Biochemist: The target is the RNA-binding protein Hfq from Bacillota.

Target sequence: MQNKINLQDNFLTRARRGKLNVTVFLMNGYQLRGVIAGFDPFVVVLMTDNKQQVIYKHAISTIVPERALELEAAVD

Starting minibinder: SRIDREAIRRLREVVERYPDPEELRRAAIAPRRSLARRGYGPQALVVLGMPSVSAEDAARHLRITLRHLEEAAAQ

Predicted complex (target, then binder):
């Protein structure tokens, strides 16, 4: 109930729900593109053209959405 | 000028002002939140919620992330 104001979870939930294309920048400089299929406290699951990719959050530098999302406190 | 470029620039200034990891972690809270709330630019959304991240690891991650944000903003 109280996790709706967590900015990370809000973004990941809304990006997954809206099937928003994202670019995941990895710490090693690689970039992955796809749709967030799921996540938990430790991983993000990214759906690409032909498979899921399970990515540890500590390997992620930043996630850039194809369009802006409002990340303020959750109303929905 | 774009709002996300200014927010990225402010974050760069904080990173350069505070080389000590613990000081940087505290000083970066507000500028990272400002960038995330604007929705106009890249954002390091994943590290802040990881319970075991040391200040040193967080600082390294932030510096790399800032570089990636700057690269993304240049395109």
């Amino acid at each position: 109930m109280q996790n709706k104001i967590n900015l990370q979870d809000n973004f990941l939930t809304r990006a997954r729900r809206g099937k928003l294309n994202v670019t995941v920048f990895l710490m090693n400089g690689y970039q992955l593109r796809g749709v967030i299929a799921g996540f938990d406290p430790f991983v993000v699951v990214l759906m690409t053209d032909n498979k899921q990719q399970v990515i540890y959050k500590h390997a992620i530098s930043t996630i850039v959405p194809e369009r802006a999302l409002e990340l303020e406190a959750a109303v929905d | 000028s774009r709002i996300d470029r200014e927010a990225i620039r402010r974050l760069r200034e904080v990173v350069e002002r505070y080389p000590d990891p613990e000081e940087l972690r505290r000083a970066a809270i507000a500028p990272r939140r400002s960038l995330a709330r604007r929705g106009y630019g890249p954002q390091a959304l994943v590290v802040l919620g990881m319970p075991s991240v040391s200040a040193e690891d967080a600082a390294r991650h932030l510096r790399i992330t800032l570089r990636h944000l700057e690269e993304a903003a240049a395109q």

Structural biologist: Every structure and outcome here is computed, not measured in an assay.

Biochemist: Is the A36Q/A44T mutant predicted to bind less well than the starting design?

Structural biologist: Yes, weaker binding is predicted. Binder A36, in helix 2, rests against target L7, and A44, in helix 3, grazes target S61. The mutant cannot be placed reliably. Larger, more polar side chains may fit poorly here, and both alanines stay.

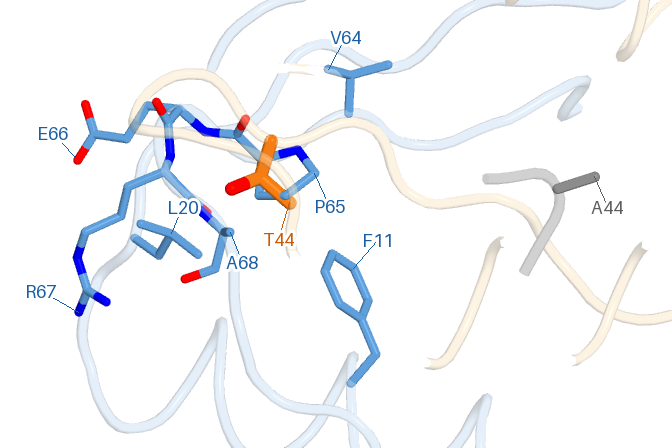
A44T near target F11, V64 and P65, with the old side chain gray, the new one orange and target residues blue. Each close-up shows one of several predicted models, with close polar atoms joined by dashes; the description keeps to bonds found in a majority of the models.

Biochemist: Does Q43R retain less predicted affinity than the starting design?

Structural biologist: No, it is predicted to retain about the same. The helix 3 glutamine only brushes target T62 and I63, and arginine finds no lasting partner, so little seems to be lost or gained. The swap is not kept.

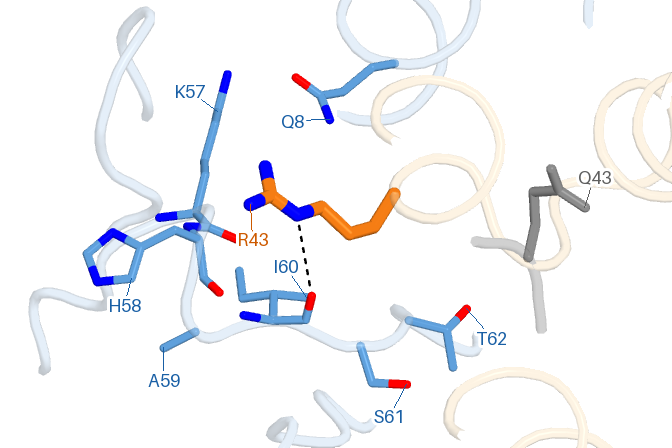
Q43R with target Q8 and the stretch from K57 to T62.

Biochemist: Briefly, how does G39I/L48Y change binding?

Structural biologist: It sharply erodes predicted binding. Binder G39, in a loop, lightly touches target L69, while L48, in helix 3, skims target Q8. No dependable complex emerges afterwards. The loop may need glycine's flexibility, but those faint contacts don't explain the loss.

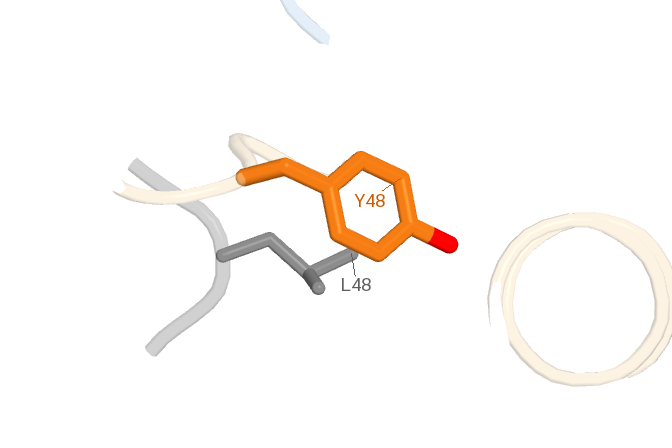
L48Y, with no target residue close enough to draw.

Biochemist: Is A44M/L45I expected to bind less well than the starting design?

Structural biologist: Yes, far weaker binding is expected. In helix 3, A44 just reaches target S61, and L45 target T62 and I63. The mutant's placement is uncertain. Both mutants that enlarge position 44 fare worse, suggesting limited room, though neither isolates that swap.

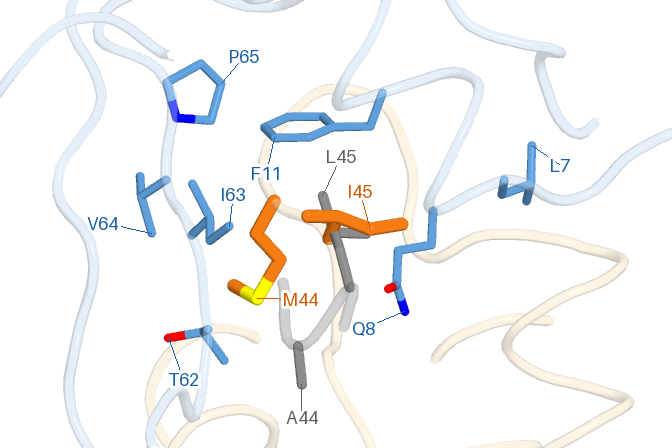
A44M/L45I with target L7, Q8, F11, T62 and I63.

Biochemist: Does G39L/Q43N retain less computed affinity?

Structural biologist: Yes, much less is predicted. The original glycine grazes target L69 and the glutamine target T62 and I63, whereas the mutant has no convincing docked position. Losing the loop glycine is again a possible cause. The starting design remains the current lead.

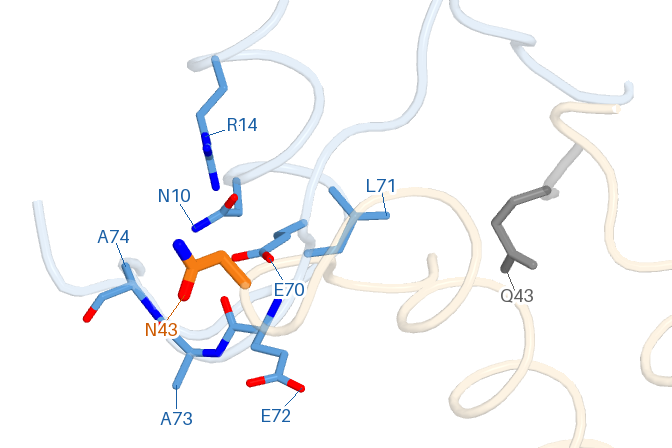
Q43N with target N10, R14, E70 and L71.

Biochemist: What does P42V do to binding?

Structural biologist: It boosts predicted binding. Proline, early in helix 3, only skims target V64, but valine nestles against Q8 and F11 on the target's helix. The binder shifts, bringing its Y40 against target P65 and A68 and letting its G41 backbone hydrogen-bond to target T62. Valine's branched hydrocarbon plausibly suits the phenylalanine ring, and removing proline may free the neighbouring loop. This becomes the current lead.

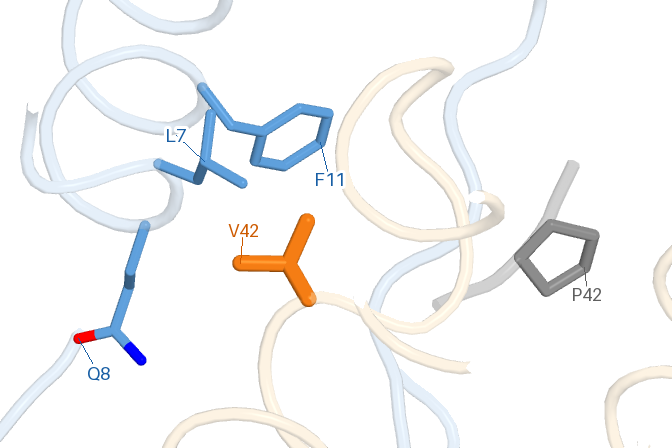
P42V with target L7, Q8 and F11.

Biochemist: Is Q43V/A72W predicted to bind less well than the current lead?

Structural biologist: Yes, far weaker binding is predicted. Binder Q43 now hydrogen-bonds to target Q8 and the K57 backbone, and lies against K57 and I60. Binder A72, in helix 4, fits against target F25 and V64. The mutant cannot be docked with confidence. Valine's side chain cannot make those hydrogen bonds, and tryptophan may overfill the alanine's site.

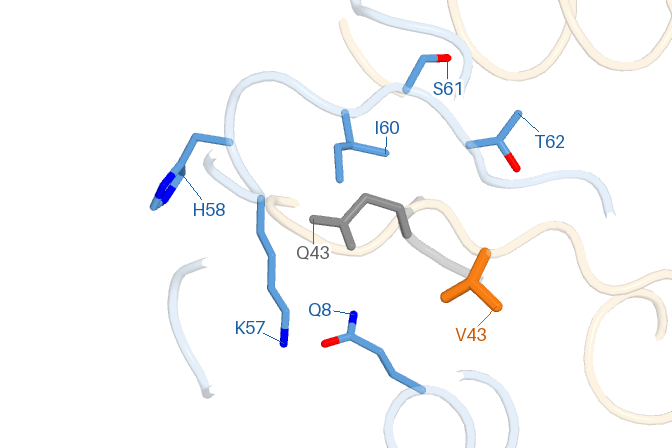
Q43V with target Q8, K57 and I60.

Biochemist: Does Q43V/I64F hold less modelled affinity than the current lead?

Structural biologist: Yes, its predicted affinity is much lower, with no trustworthy arrangement. The glutamine's hydrogen-bonding amide is removed again, and binder I64, which meets target M27 from helix 4, becomes a rigid ring. Q43V is the shared suspect, but either accompanying swap could also do harm.

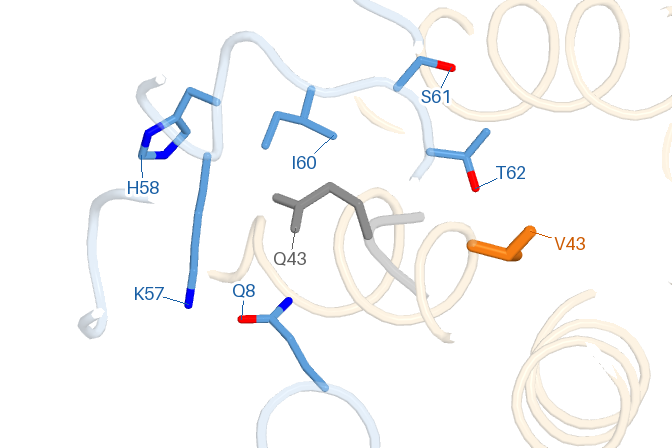
Q43V amid target Q8, K57, H58 and I60.

Biochemist: How does L45V/E71W affect binding?

Structural biologist: It greatly weakens modelled binding. Binder L45 brushes target L7, and E71, in helix 4, brushes target F25. The mutant has no reliable placement, and such marginal contacts leave the cause unclear.

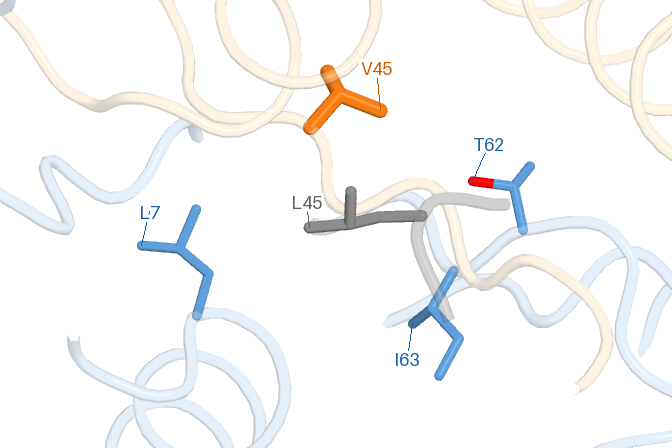
L45V with target L7, T62 and I63.

Biochemist: Is weaker binding expected from R38K/E71F?

Structural biologist: No, better binding is expected. In helix 2, lysine grazes target A68 and L69 just as arginine does. Binder F71 sits against target F25, which glutamate hardly reaches, and binder V42 adds contact with target L7. Aromatic packing is the likelier explanation, although the swaps are not separated and the tryptophan mutant cautions against assuming any ring will do. Both swaps enter the current lead.

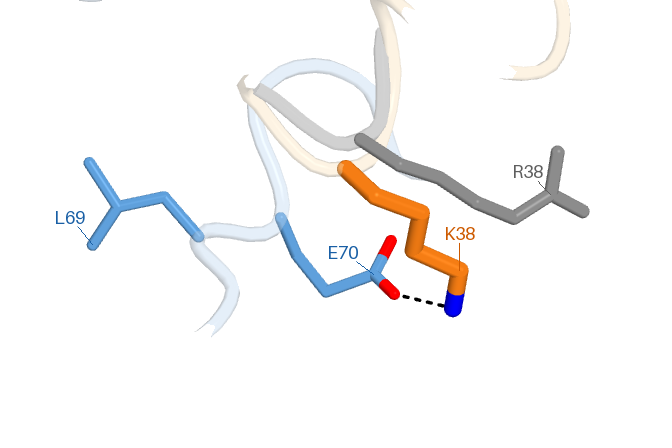
R38K with target L69 and E70.

Biochemist: Does Q43N/T65S retain less predicted affinity than that design?

Structural biologist: Yes, it is computed to retain far less. Binder Q43 hydrogen-bonds to target Q8 and the K57 backbone, while asparagine holds no steady contact. In helix 4, T65 hydrogen-bonds to target S61 and leans on T62, while serine merely skims both. The binder shifts, and its L69 leaves target T62. Trimming two polar anchors together may be too much.

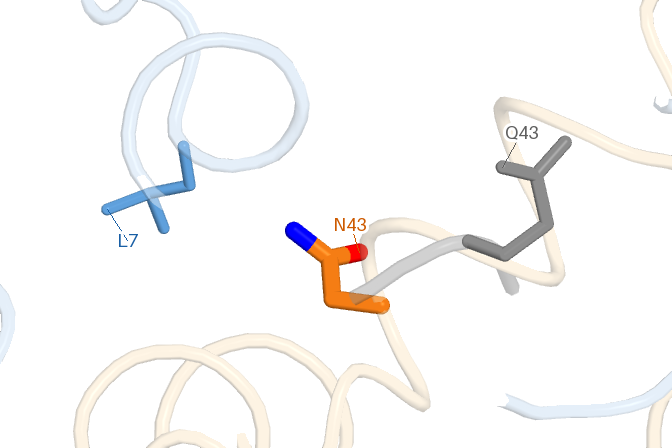
Q43N with target L7.

Biochemist: How does Q43N/V47R change binding?

Structural biologist: It strengthens predicted binding. Asparagine gives up glutamine's hydrogen bonds but here lies against target Q8 and bonds to the S61 backbone. Further along helix 3, R47 lightly touches target I60 and S61, where valine has no steady partner. Binder R2 gains a salt bridge to target E66 and presses against the like-charged R67. Meanwhile, binder G41, V46 and H61 lose contacts with target T62, Q8 and M27, respectively. Asparagine's value seems to depend on its neighbours, so neither swap gets sole credit. Both join the current lead.

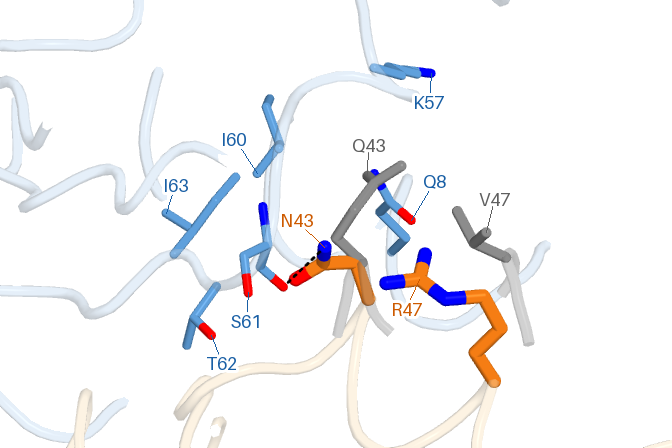
Q43N/V47R with target Q8, K57, I60 and S61.

Biochemist: Is R2N/T65S expected to bind less well than the current lead?

Structural biologist: Yes, much weaker binding is predicted, and the complex is poorly defined. Neutral asparagine cannot replace the salt bridge from the binder's N-terminal loop to target E66. Binder T65 now only grazes target T62, which points toward the lost charge, though serine may contribute.

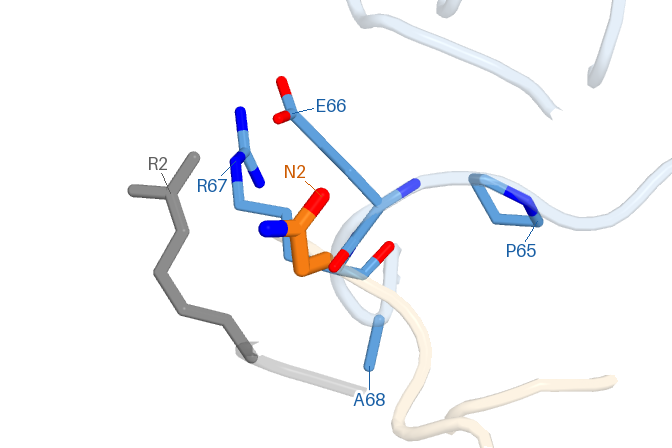
R2N with target P65, E66, R67 and A68.

Biochemist: Does K38H/V46D keep less computed affinity?

Structural biologist: Yes, far less is predicted. Binder K38 shares a backbone hydrogen bond with target L69, whereas histidine just brushes A68 and L69. In helix 3, V46 rests on target L7, whereas aspartate only skims Q8. A carboxylate probably suits that leucine poorly. The binder's R2 salt bridge also goes, and renewed contacts with target M27 and S61 do not compensate.

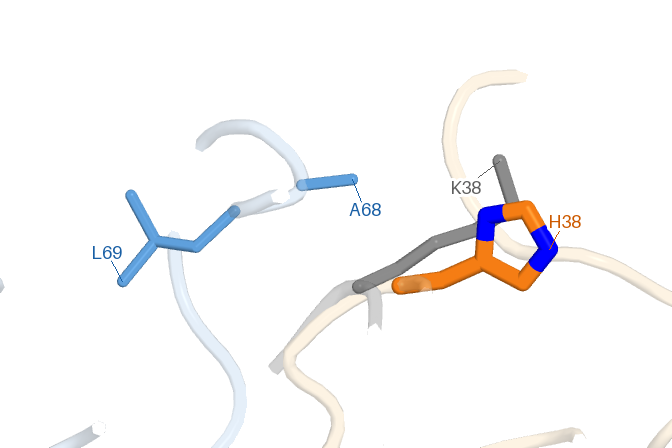
K38H with target A68 and L69.

Biochemist: What is the effect of K38H/Y40F?

Structural biologist: It severely erodes computed binding. The binder's loop residue Y40 covers target V64, P65 and A68 and hydrogen-bonds to the A68 backbone. Phenylalanine only grazes target T62 and I63, and histidine has no lasting contact. The binder shifts, gaining hydrogen bonds through G41 and N43 but losing its R2 salt bridge. Its hold on the target's loop seems to loosen.

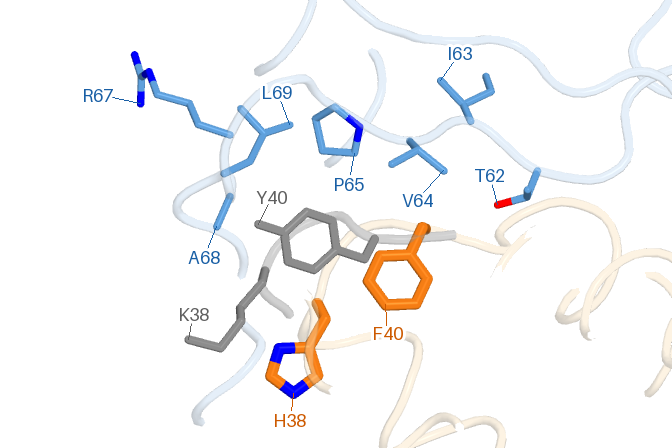
K38H/Y40F with target V64, P65, A68 and L69.

Biochemist: Is Y40F/T65S predicted to bind less well?

Structural biologist: Yes, a large drop is expected. Binder F40 meets target V64, P65 and E66, without the bond to A68. The binder sits differently, with position 65 leaving target T62 to hydrogen-bond with target D40 and touch V43. The missing tyrosine hydroxyl may help set the orientation, but every mutant containing T65S also fares badly.

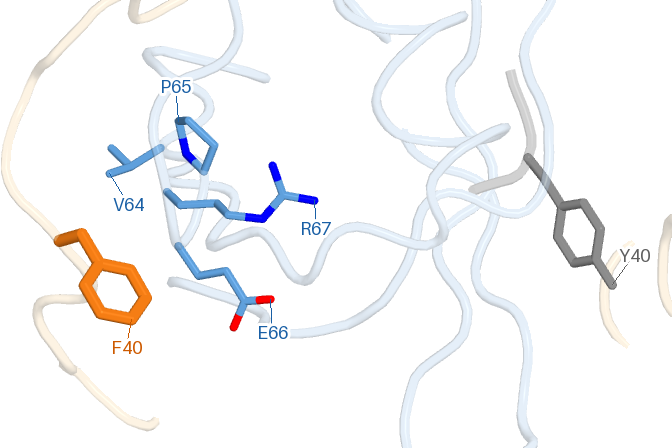
Y40F with target V64, P65, E66 and R67.

Biochemist: Does Y40F/V46D retain less modelled affinity than the current lead?

Structural biologist: Yes, it is predicted to retain much less. Phenylalanine preserves the packing against target V64, P65 and A68, but not the hydrogen bond. Aspartate again trades target L7 for a faint touch on Q8. The binder's R2 salt bridge disappears, despite gains at target I60, T62 and I63. Either swap could be responsible.

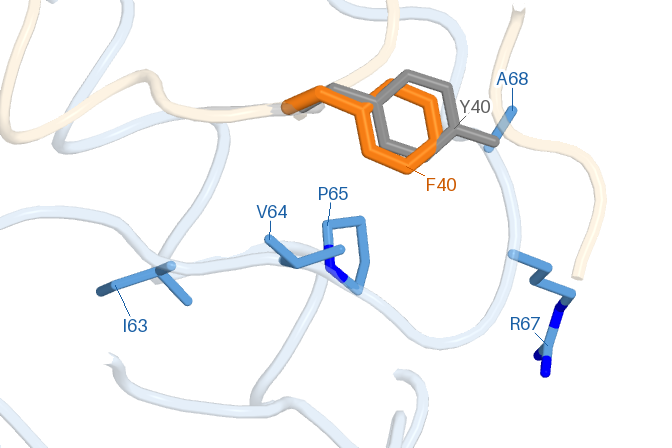
Y40F with target I63, V64, P65, R67 and A68.

Biochemist: Which design comes out best overall?

Structural biologist: The one carrying R38K/P42V/Q43N/V47R/E71F. It has a confidently modelled interface and is predicted to bind far better than the start.

Final sequence: SRIDREAIRRLREVVERYPDPEELRRAAIAPRRSLARKGYGVNALVRLGMPSVSAEDAARHLRITLRHLEFAAAQ

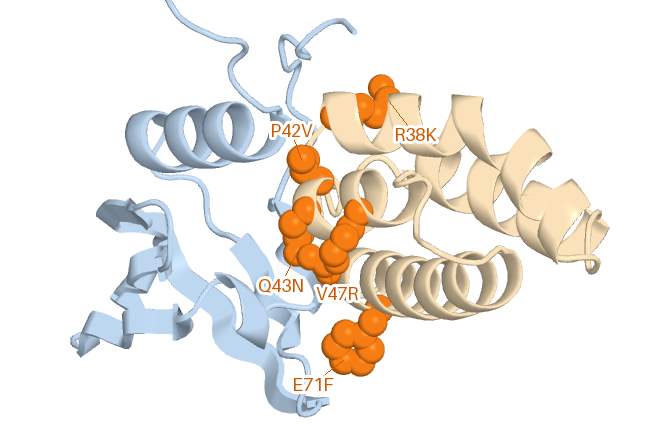
The final complex, with the target pale blue, the binder pale orange and side chains that differ from the start as orange spheres.

Biochemist: What does this target want from a binder?

Structural biologist: The predictions favor nonpolar cover for two patches. Binder V42 meets target L7, Q8 and F11, helped at L7 by binder V46. Binder H68, L69, F71 and A72 cover the strand surface around target F25 and V64, with phenylalanine favored at 71 and a small residue at 72. Only P42V shows its benefit in isolation.

They also favor well-placed polar groups: tyrosine at 40 for the target's A68 backbone, arginine at 2 for target E66, and an amide at 43 beside target Q8, with asparagine doing well when paired with R47. The backbones of binder R37, K38 and G41 pair with those of target L71, L69 and I63.

With the caution that these come from paired swaps, the predictions argue against replacing binder G39, enlarging A44 or A72, removing the Y40 hydroxyl or the R2 charge, and placing histidine at 38, valine at 43, aspartate at 46 or serine at 65.